Engineer: What kind of surface does the binder cover on this target, a DUF6916 domain-containing protein from Flavisolibacter?

The target sequence is MEVALQLLTASDFQSQVSKDFSIHFPNEVATAQLVKVVEMPPYANVERKPFSILLQTTQKDHYYQQAIYTIEQPALGSMQIFLVPVECNEAGMQYEAVFS

The starting design, an 86-residue minibinder, is RTLREVLKILKDNPEAARAIKKRIKRAIRFLPEYREEAEEFVEALEEIIDKPKDVDELYEEGRLKIEETANSPIAQMAGLSALFNQ

Predicted structure:
């Protein structure tokens, strides 16, 4: 069931830190853990304070370019989120999404 | 909004401008086809952060030459699409 992204808050994601998300990439469905949620400085009068989420995959030999991907999480449902590859560590590639 | 108008908002909100700059610099390694555009955006942010001249003066003096739109990959990567669409 798809979720309206503008209704999600940092608190909604904070409840899912360390939980698994499924990311539908072009050639695979990858499991990613939500590592952290970061609230960001406001830069306009907005109803929702901007925040970002950081997702950790186990992709070590490849990564996917920035794009909108379908992401599923049992507590939040199905979401269409713009992900950006931002870091590769020992566990794998990390992706970030910004909600503003 | 235009990029010039977005830069005016960011000049009034330097903490947000610095966060956006950091985000672009972190991602640039994984987006080599957009490196030159990303570097131009970072330079524009550096020109407006904590500096006395306003954005209109910087464009008039040729210190800012960047022309970016809401649908550019860099604007999307930076999380700026909402500002461009307001």
């Amino acid at each position: 069931m798809e979720v309206a992204l503008q209704l999600l808050t940092a608190s909604d994601f904070q409840s899912q830190v360390s939980k698994d998300f499924s990311i539908h990439f072009p050639n695979e469905v990858a499991t990613a853990q939500l590592v952290k949620v970061v609230e960001m400085p406001p830069y306009a009068n907005v109803e929702r304070k901007p925040f970002s989420i950081l997702l950790q995959t186990t992709q070590k030999d490849h990564y996917y370019q920035q794009a909108i991907y379908t992401i599923e999480q049992p507590a939040l449902g199905s979401m269409q989120i713009f992900l950006v590859p931002v870091e590769c560590n020992e566990a794998g590639m990390q992706y970030e999404a910004v909600f503003s | 909004r235009t990029l010039r108008e977005v830069l005016k908002i960011l000049k009034d909100n330097p903490e947000a401008a610095r966060a956006i700059k950091k985000r672009i610099k972190r991602a640039i390694r994984f987006l080599p086809e957009y490196r030159e555009e990303a570097e131009e955006f970072v330079e524009a942010l550096e020109e407006i952060i904590d500096k006395p001249k306003d954005v209109d003066e910087l464009y008039e003096e040729g210190r800012l030459k960047i022309e970016e739109t809401a649908n550019s990959p860099i604007a999307q990567m930076a999380g700026l699409s909402a500002l461009f669409n307001q």

Analyst: It covers a set of strands and their neighbouring loops. The target's strands offer hydrophobic Phe82, Val84, Val86 and Val98 alongside acidic Glu87 and Glu96, while its loops contribute Met40, Pro41, Tyr43, Tyr63 and Gln66. All structures here are computed, and every binding outcome is judged from those models, with nothing measured. Each variant is compared with its parent, the best design up to that point.

Engineer: What happens with p.Glu15Gln in the binder's helix 2 together with p.Gln76Tyr in helix 5?

Analyst: Predicted affinity decreases. In the parent, binder Glu15 rests against target Pro41 and binder Gln76 against target Phe82. The variant has no reliable modelled placement, so its contacts are unknown. One swap removes a charge and the other adds a bulky ring, and either could be responsible.

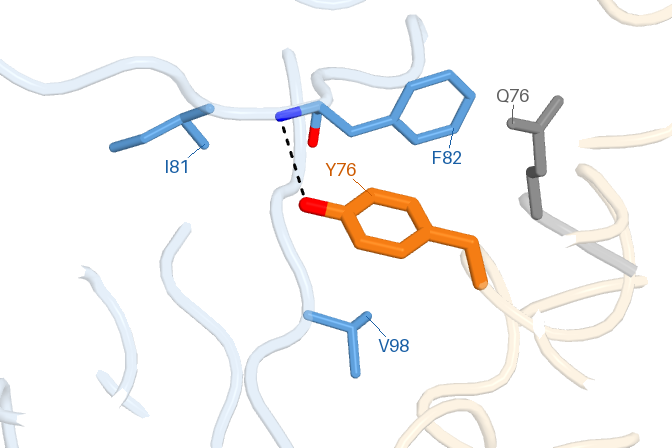
The p.Gln76Tyr swap near target Ile81, Phe82 and Val98, with the old side chain gray, the new one orange and target residues blue. Here and below, any dashes link polar atoms that lie close in one sampled model; the text counts only contacts that most of the models share.

Engineer: How about p.Leu31Met, in the loop after helix 2, with p.Tyr59Phe in helix 4?

Analyst: Predicted affinity increases, and this pair becomes the parent. Binder Met31 lies against target Gln66 as leucine did, and its flexible chain may fit there more easily. Position 59 makes no lasting target contact with or without its hydroxyl. Binder Arg29 loses its salt bridge to target Glu87, so the contacts don't explain the gain, and neither swap can be credited alone.

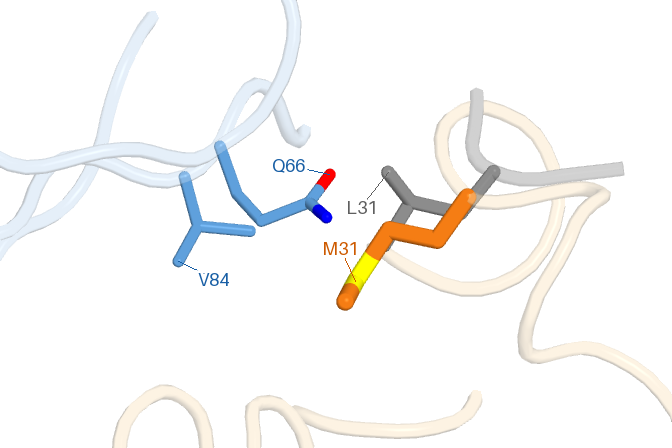
The p.Leu31Met swap beside target Gln66 and Val84.

Engineer: And p.Arg23Asn, in helix 2?

Analyst: It brings a large decrease in predicted affinity. Binder Arg23 lies across target Met40, Glu96 and Val98 and forms a salt bridge with Glu96. With asparagine, the model cannot place the binder confidently. A short, neutral side chain probably supplies neither the reach nor the charge this spot calls for.

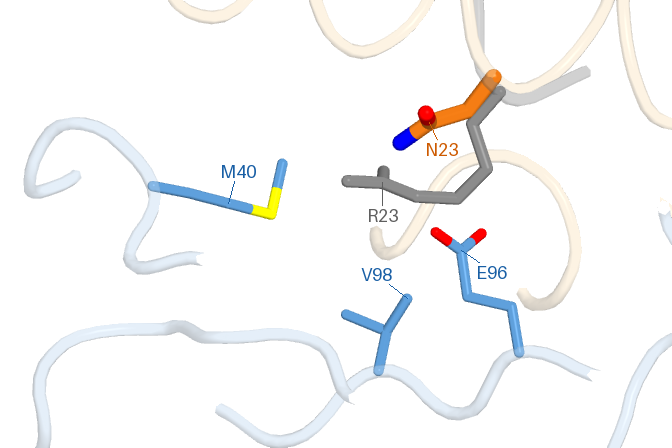
The p.Arg23Asn swap with target Met40, Glu96 and Val98.

Engineer: What does p.Ala19Met do, one turn earlier on that helix?

Analyst: It increases predicted affinity and is carried forward. Binder Ala19 has no consistent contact with the target, whereas Met19 reaches target Met40, and binder Ile20 now meets Met40 too. The longer nonpolar chain seems to cover a hydrophobic patch that alanine leaves open.

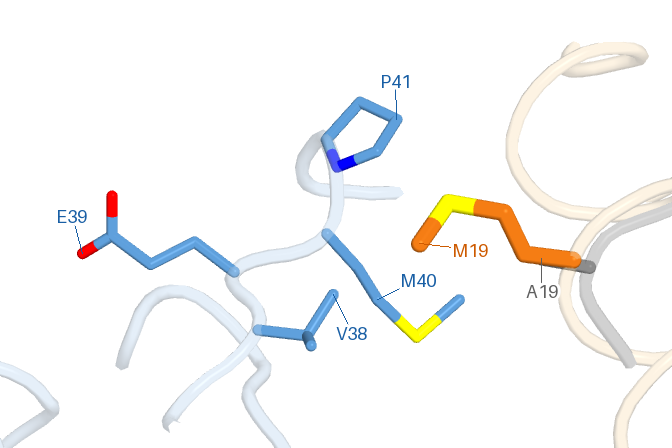
The p.Ala19Met swap near target Val38, Glu39, Met40 and Pro41.

Engineer: What about p.Gly79Ser, in the loop between helices 5 and 6?

Analyst: Predicted affinity goes down. Binder Gly79 makes backbone hydrogen bonds with target Tyr43 and Ser100, but Ser79 only grazes Tyr43, and binder Leu83 loses its contact with that ring. New contacts join binder Ile9, Pro73 and Asn85 to target Tyr43, Gln66 and Leu5, respectively, without compensating. Glycine may allow a backbone shape that serine disfavors.

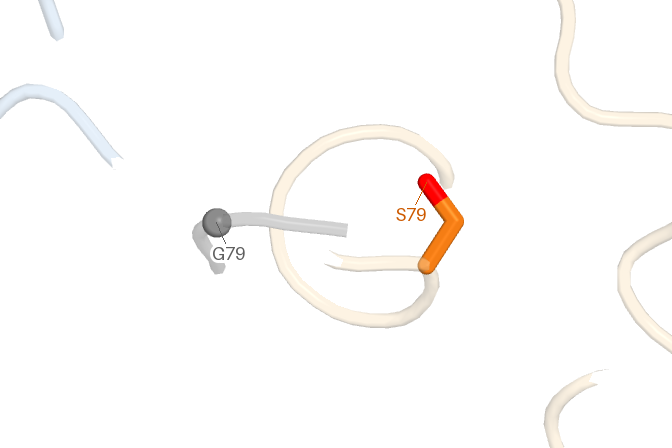
The p.Gly79Ser swap, with the old binder laid onto the new pose and no target residue close enough to draw.

Engineer: Back in helix 2, how does p.Ala27Glu fare?

Analyst: Predicted affinity decreases sharply. Binder Ala27 just brushes target Val84, Pro85 and Val86, and the variant yields no trustworthy pose. Glutamate would probably force a larger, charged group against that nonpolar stretch, not far from the target's own negative Glu96.

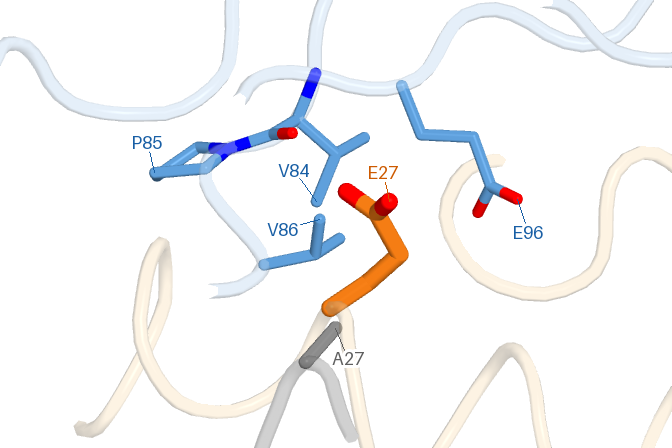
The p.Ala27Glu variant laid onto the earlier design's pose, with target Val84, Pro85, Val86 and Glu96.

Engineer: And p.Gln76Arg, in helix 5?

Analyst: A large increase in predicted affinity makes this the new parent. Binder Arg76 sits against target Phe82 as glutamine did, and its positive, flat end may interact better with the aromatic ring. Relative to the previous parent, backbone hydrogen bonds also link binder Phe30 to target Tyr63 and binder Pro73 to target Gln66. Binder Met77 loses its packing on target Val84, and Gly79 its bonds to target Tyr43 and Ser100, so a shift in seating may contribute.

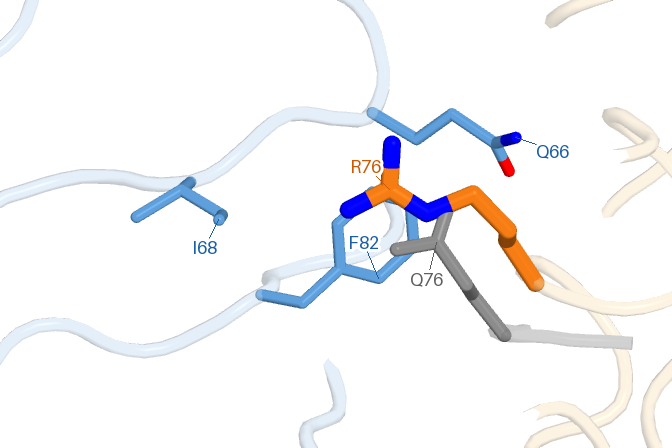
The p.Gln76Arg swap with target Gln66, Ile68 and Phe82.

Engineer: What comes of p.Thr2Ser, near the N-terminus, with p.Ala16Val in helix 2?

Analyst: Together they decrease predicted affinity. Binder position 2 has no regular target partner in either form. Binder Ala16 touches target Tyr43, while Val16 also meets Met40 and Pro41. The extra contact brings no net benefit, although this pair cannot show which swap is costly.

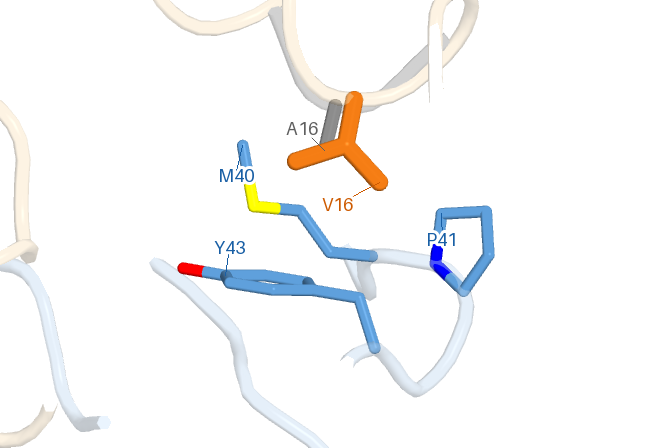
The p.Ala16Val swap in the paired variant, with target Met40, Pro41 and Tyr43.

Engineer: What about p.Ala16Val alone?

Analyst: Predicted affinity decreases steeply, which isolates valine as harmful. Again it contacts target Met40, Pro41 and Tyr43. Its branched side chain may crowd that loop, and valine also suits helices less well than alanine. The contacts don't reveal why the loss is milder alongside p.Thr2Ser.

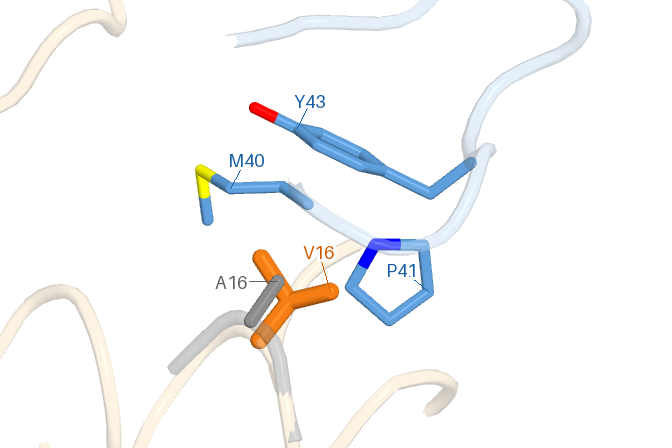
The p.Ala16Val swap alone, with target Met40, Pro41 and Tyr43.

Engineer: How does p.Asn13Lys, in the loop before helix 2, do with p.Phe30Val at that helix's far end?

Analyst: Predicted affinity is about unchanged, so the parent stays. Binder Lys13 keeps asparagine's contact with target Tyr43. Binder Val30 still meets target Tyr63, Pro85, Val86 and Met93, but lacks phenylalanine's contact with Glu87 and its backbone bond to Tyr63. Binder Met31 gains target Pro85. A smaller hydrophobic residue appears tolerable here, though the swaps could offset each other.

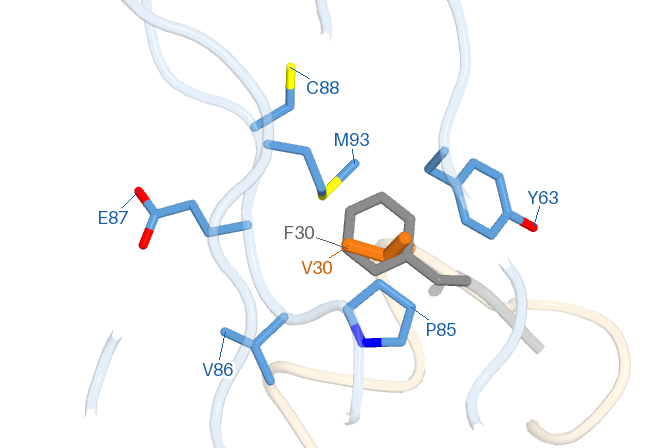
The p.Phe30Val swap among target Tyr63, Pro85, Val86, Glu87 and Met93.

Engineer: Does the charge reversal p.Lys22Glu, in helix 2, matter?

Analyst: Predicted affinity holds roughly level, and the swap is not kept. Neither lysine nor glutamate at binder position 22 engages the target consistently, which probably explains why its charge matters so little.

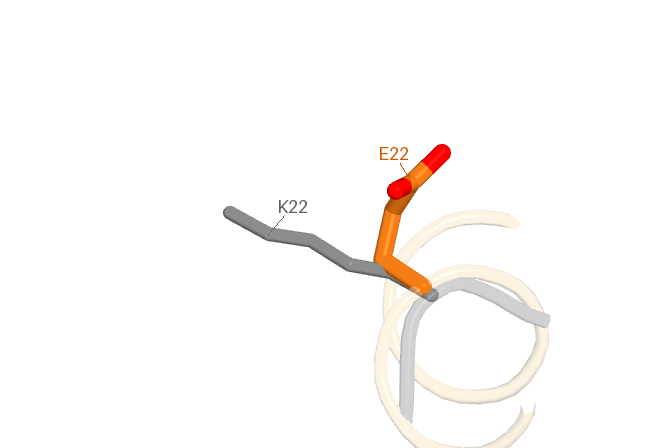
The p.Lys22Glu swap, with no target residue close enough to draw.

Engineer: And p.Ile20Val in helix 2, with p.Thr69Gly in the loop before helix 5?

Analyst: The result is a decrease in predicted affinity. Binder Ile20 lightly touches target Met40 and Tyr43, and the shorter valine loses both, although binder Met19 picks up target Pro41. Position 69 has no stable target contact either way. Lost packing or a looser loop could be the cause, and this variant cannot separate them.

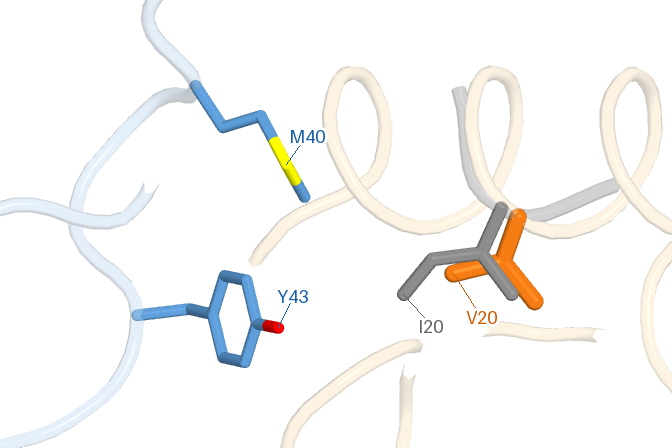
The p.Ile20Val swap near target Met40 and Tyr43.

Engineer: What does p.Glu68Leu do in that same binder loop?

Analyst: It decreases predicted affinity. Neither residue holds a contact with the target, so the effect looks indirect. The backbone bonds from binder Phe30 to target Tyr63 and binder Pro73 to target Gln66 disappear, while binder Met77 regains target Val84 and Gly79 its bond to target Ser100. That partly reverses the rearrangement seen with p.Gln76Arg, suggesting this loop influences how the binder sits.

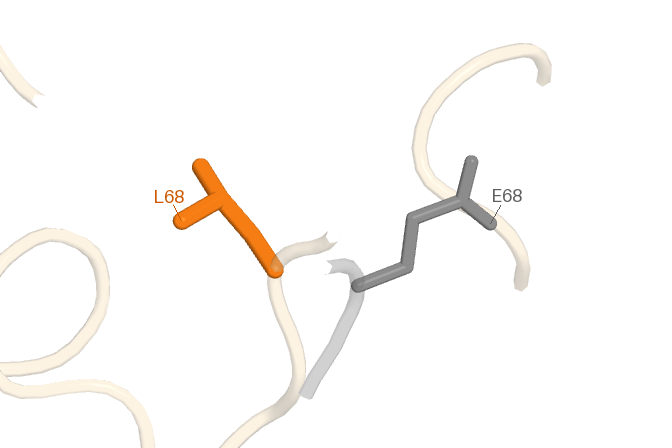
The p.Glu68Leu swap, with no target residue near enough to show.

Engineer: How about p.Asp56Glu, in helix 4?

Analyst: There is no appreciable change in predicted affinity, and the parent is retained. The swap lengthens the side chain while preserving its charge, at a binder position with no persistent target contact before or after.

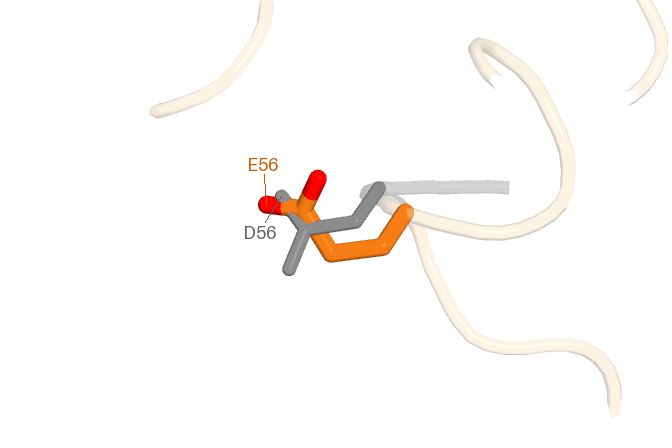
The p.Asp56Glu swap, with no target residue within drawing range.

Engineer: What happens with p.Arg29Tyr and p.Phe30Leu, neighbours at the end of helix 2?

Analyst: Predicted affinity decreases greatly. In the current parent, binder Arg29 again forms its salt bridge with target Glu87, and Phe30 lies among target Tyr63, Pro85, Val86, Glu87 and Met93, with a backbone bond to Tyr63. The variant cannot be positioned with confidence. The earlier tolerance of Val30 casts suspicion on Tyr29, but an earlier parent improved despite losing that salt bridge, so the cause remains open.

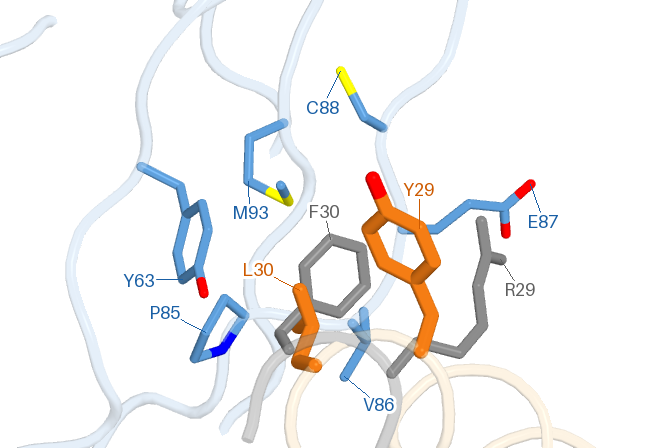
The p.Phe30Leu and p.Arg29Tyr swaps with target Tyr63, Pro85, Val86, Glu87 and Met93.

Engineer: And p.Met77Glu, in helix 5?

Analyst: Here predicted affinity falls a long way. Binder Met77 makes only glancing contact with target Gln66, Phe82 and Val84, yet no dependable pose emerges with glutamate. The likely cost is burying a negative charge against a mostly hydrophobic surface.

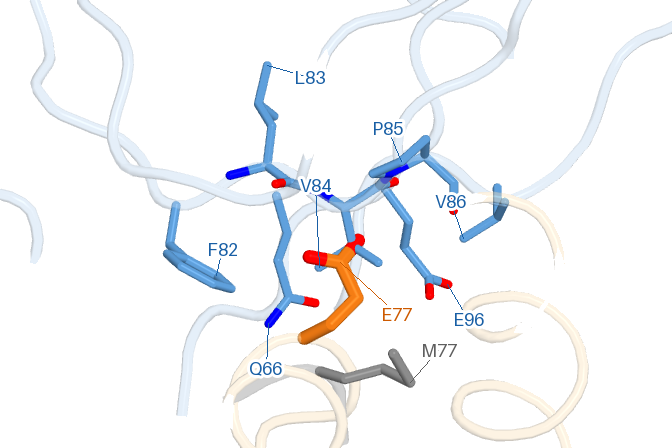
The p.Met77Glu variant laid onto the earlier design's pose, with target residues including Gln66, Phe82 and Val84.

Engineer: What about p.Ala27Pro, in helix 2?

Analyst: This causes a large decrease in predicted affinity. Binder Pro27 presses on target Val84 and Val86, which alanine only skims. However, binder Arg23 loses its packing and salt bridge with target Glu96, and Pro73 its bond to target Gln66. Gains between binder Arg23, Arg76 and Gly79 and target Met40, Ile68 and Ser100, respectively, don't compensate. Proline probably distorts the helix, and together with the glutamate result this suggests a site suited to small, helix-friendly alanine.

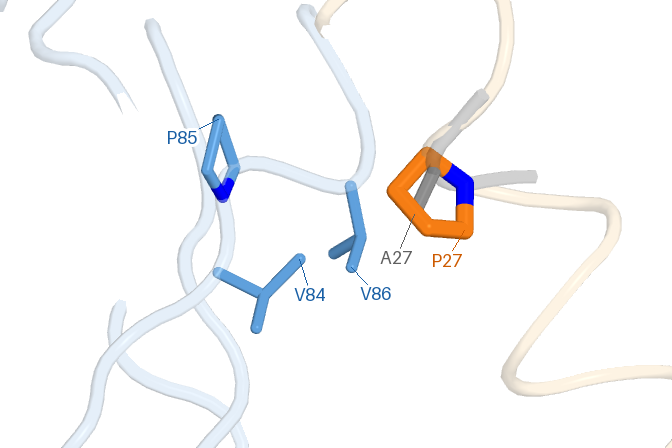
The p.Ala27Pro swap against target Val84, Pro85 and Val86.

Engineer: How does p.Leu80Phe fare in helix 6?

Analyst: Predicted affinity decreases substantially. Binder Leu80 makes slight contact with target Tyr43, and Phe80 has no sustained target contact. So small a loss hardly explains the result, though the larger ring may disturb the binder's own packing.

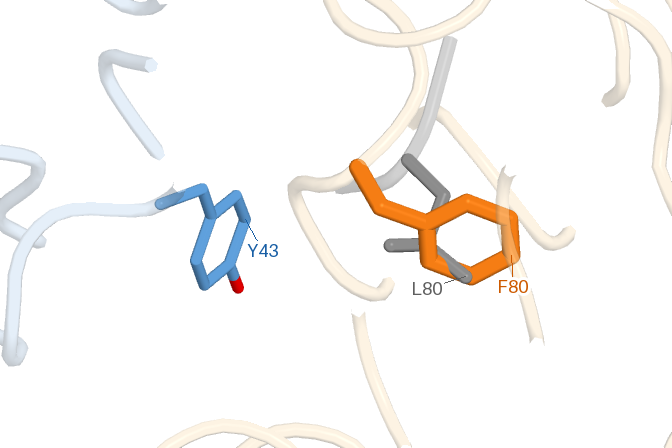
The p.Leu80Phe swap near target Tyr43.

Engineer: Which design comes out best overall?

Analyst: The one carrying p.Ala19Met, p.Leu31Met, p.Tyr59Phe and p.Gln76Arg. Its predicted affinity is far higher than the starting design's, and its interface is modelled with confidence.

Its sequence is RTLREVLKILKDNPEAARMIKKRIKRAIRFMPEYREEAEEFVEALEEIIDKPKDVDELFEEGRLKIEETANSPIARMAGLSALFNQ

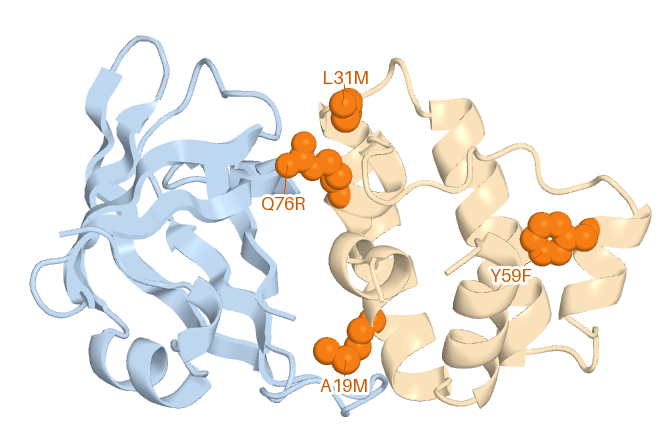
The whole final complex, with the target pale blue, the binder pale orange and the side chains that differ from the start as orange spheres.

Engineer: So what does this target want from a binder?

Analyst: The predictions favor a helix 2 that combines positive charge with well-fitted nonpolar side chains. That means arginine at binder position 23 for target Glu96 and Val98, methionine at 19 for target Met40, and a hydrophobic residue at 30 for the patch around target Tyr63 and Pro85. Outside that helix, they favor arginine at 76 against target Phe82. Binder Arg29 near target Glu87 and Met31 against target Gln66 belong to the best design, though neither is tested alone.

They also favor keeping alanine at binder positions 16 and 27, glycine at 79, methionine at 77, leucine at 80 and glutamate at 68, while positions 22 and 56 tolerate the swaps tried. The things to avoid are negative charge facing the target's hydrophobic strands, proline within helix 2, and extra bulk at 16 or 80, since touching more of the target does not by itself increase predicted affinity.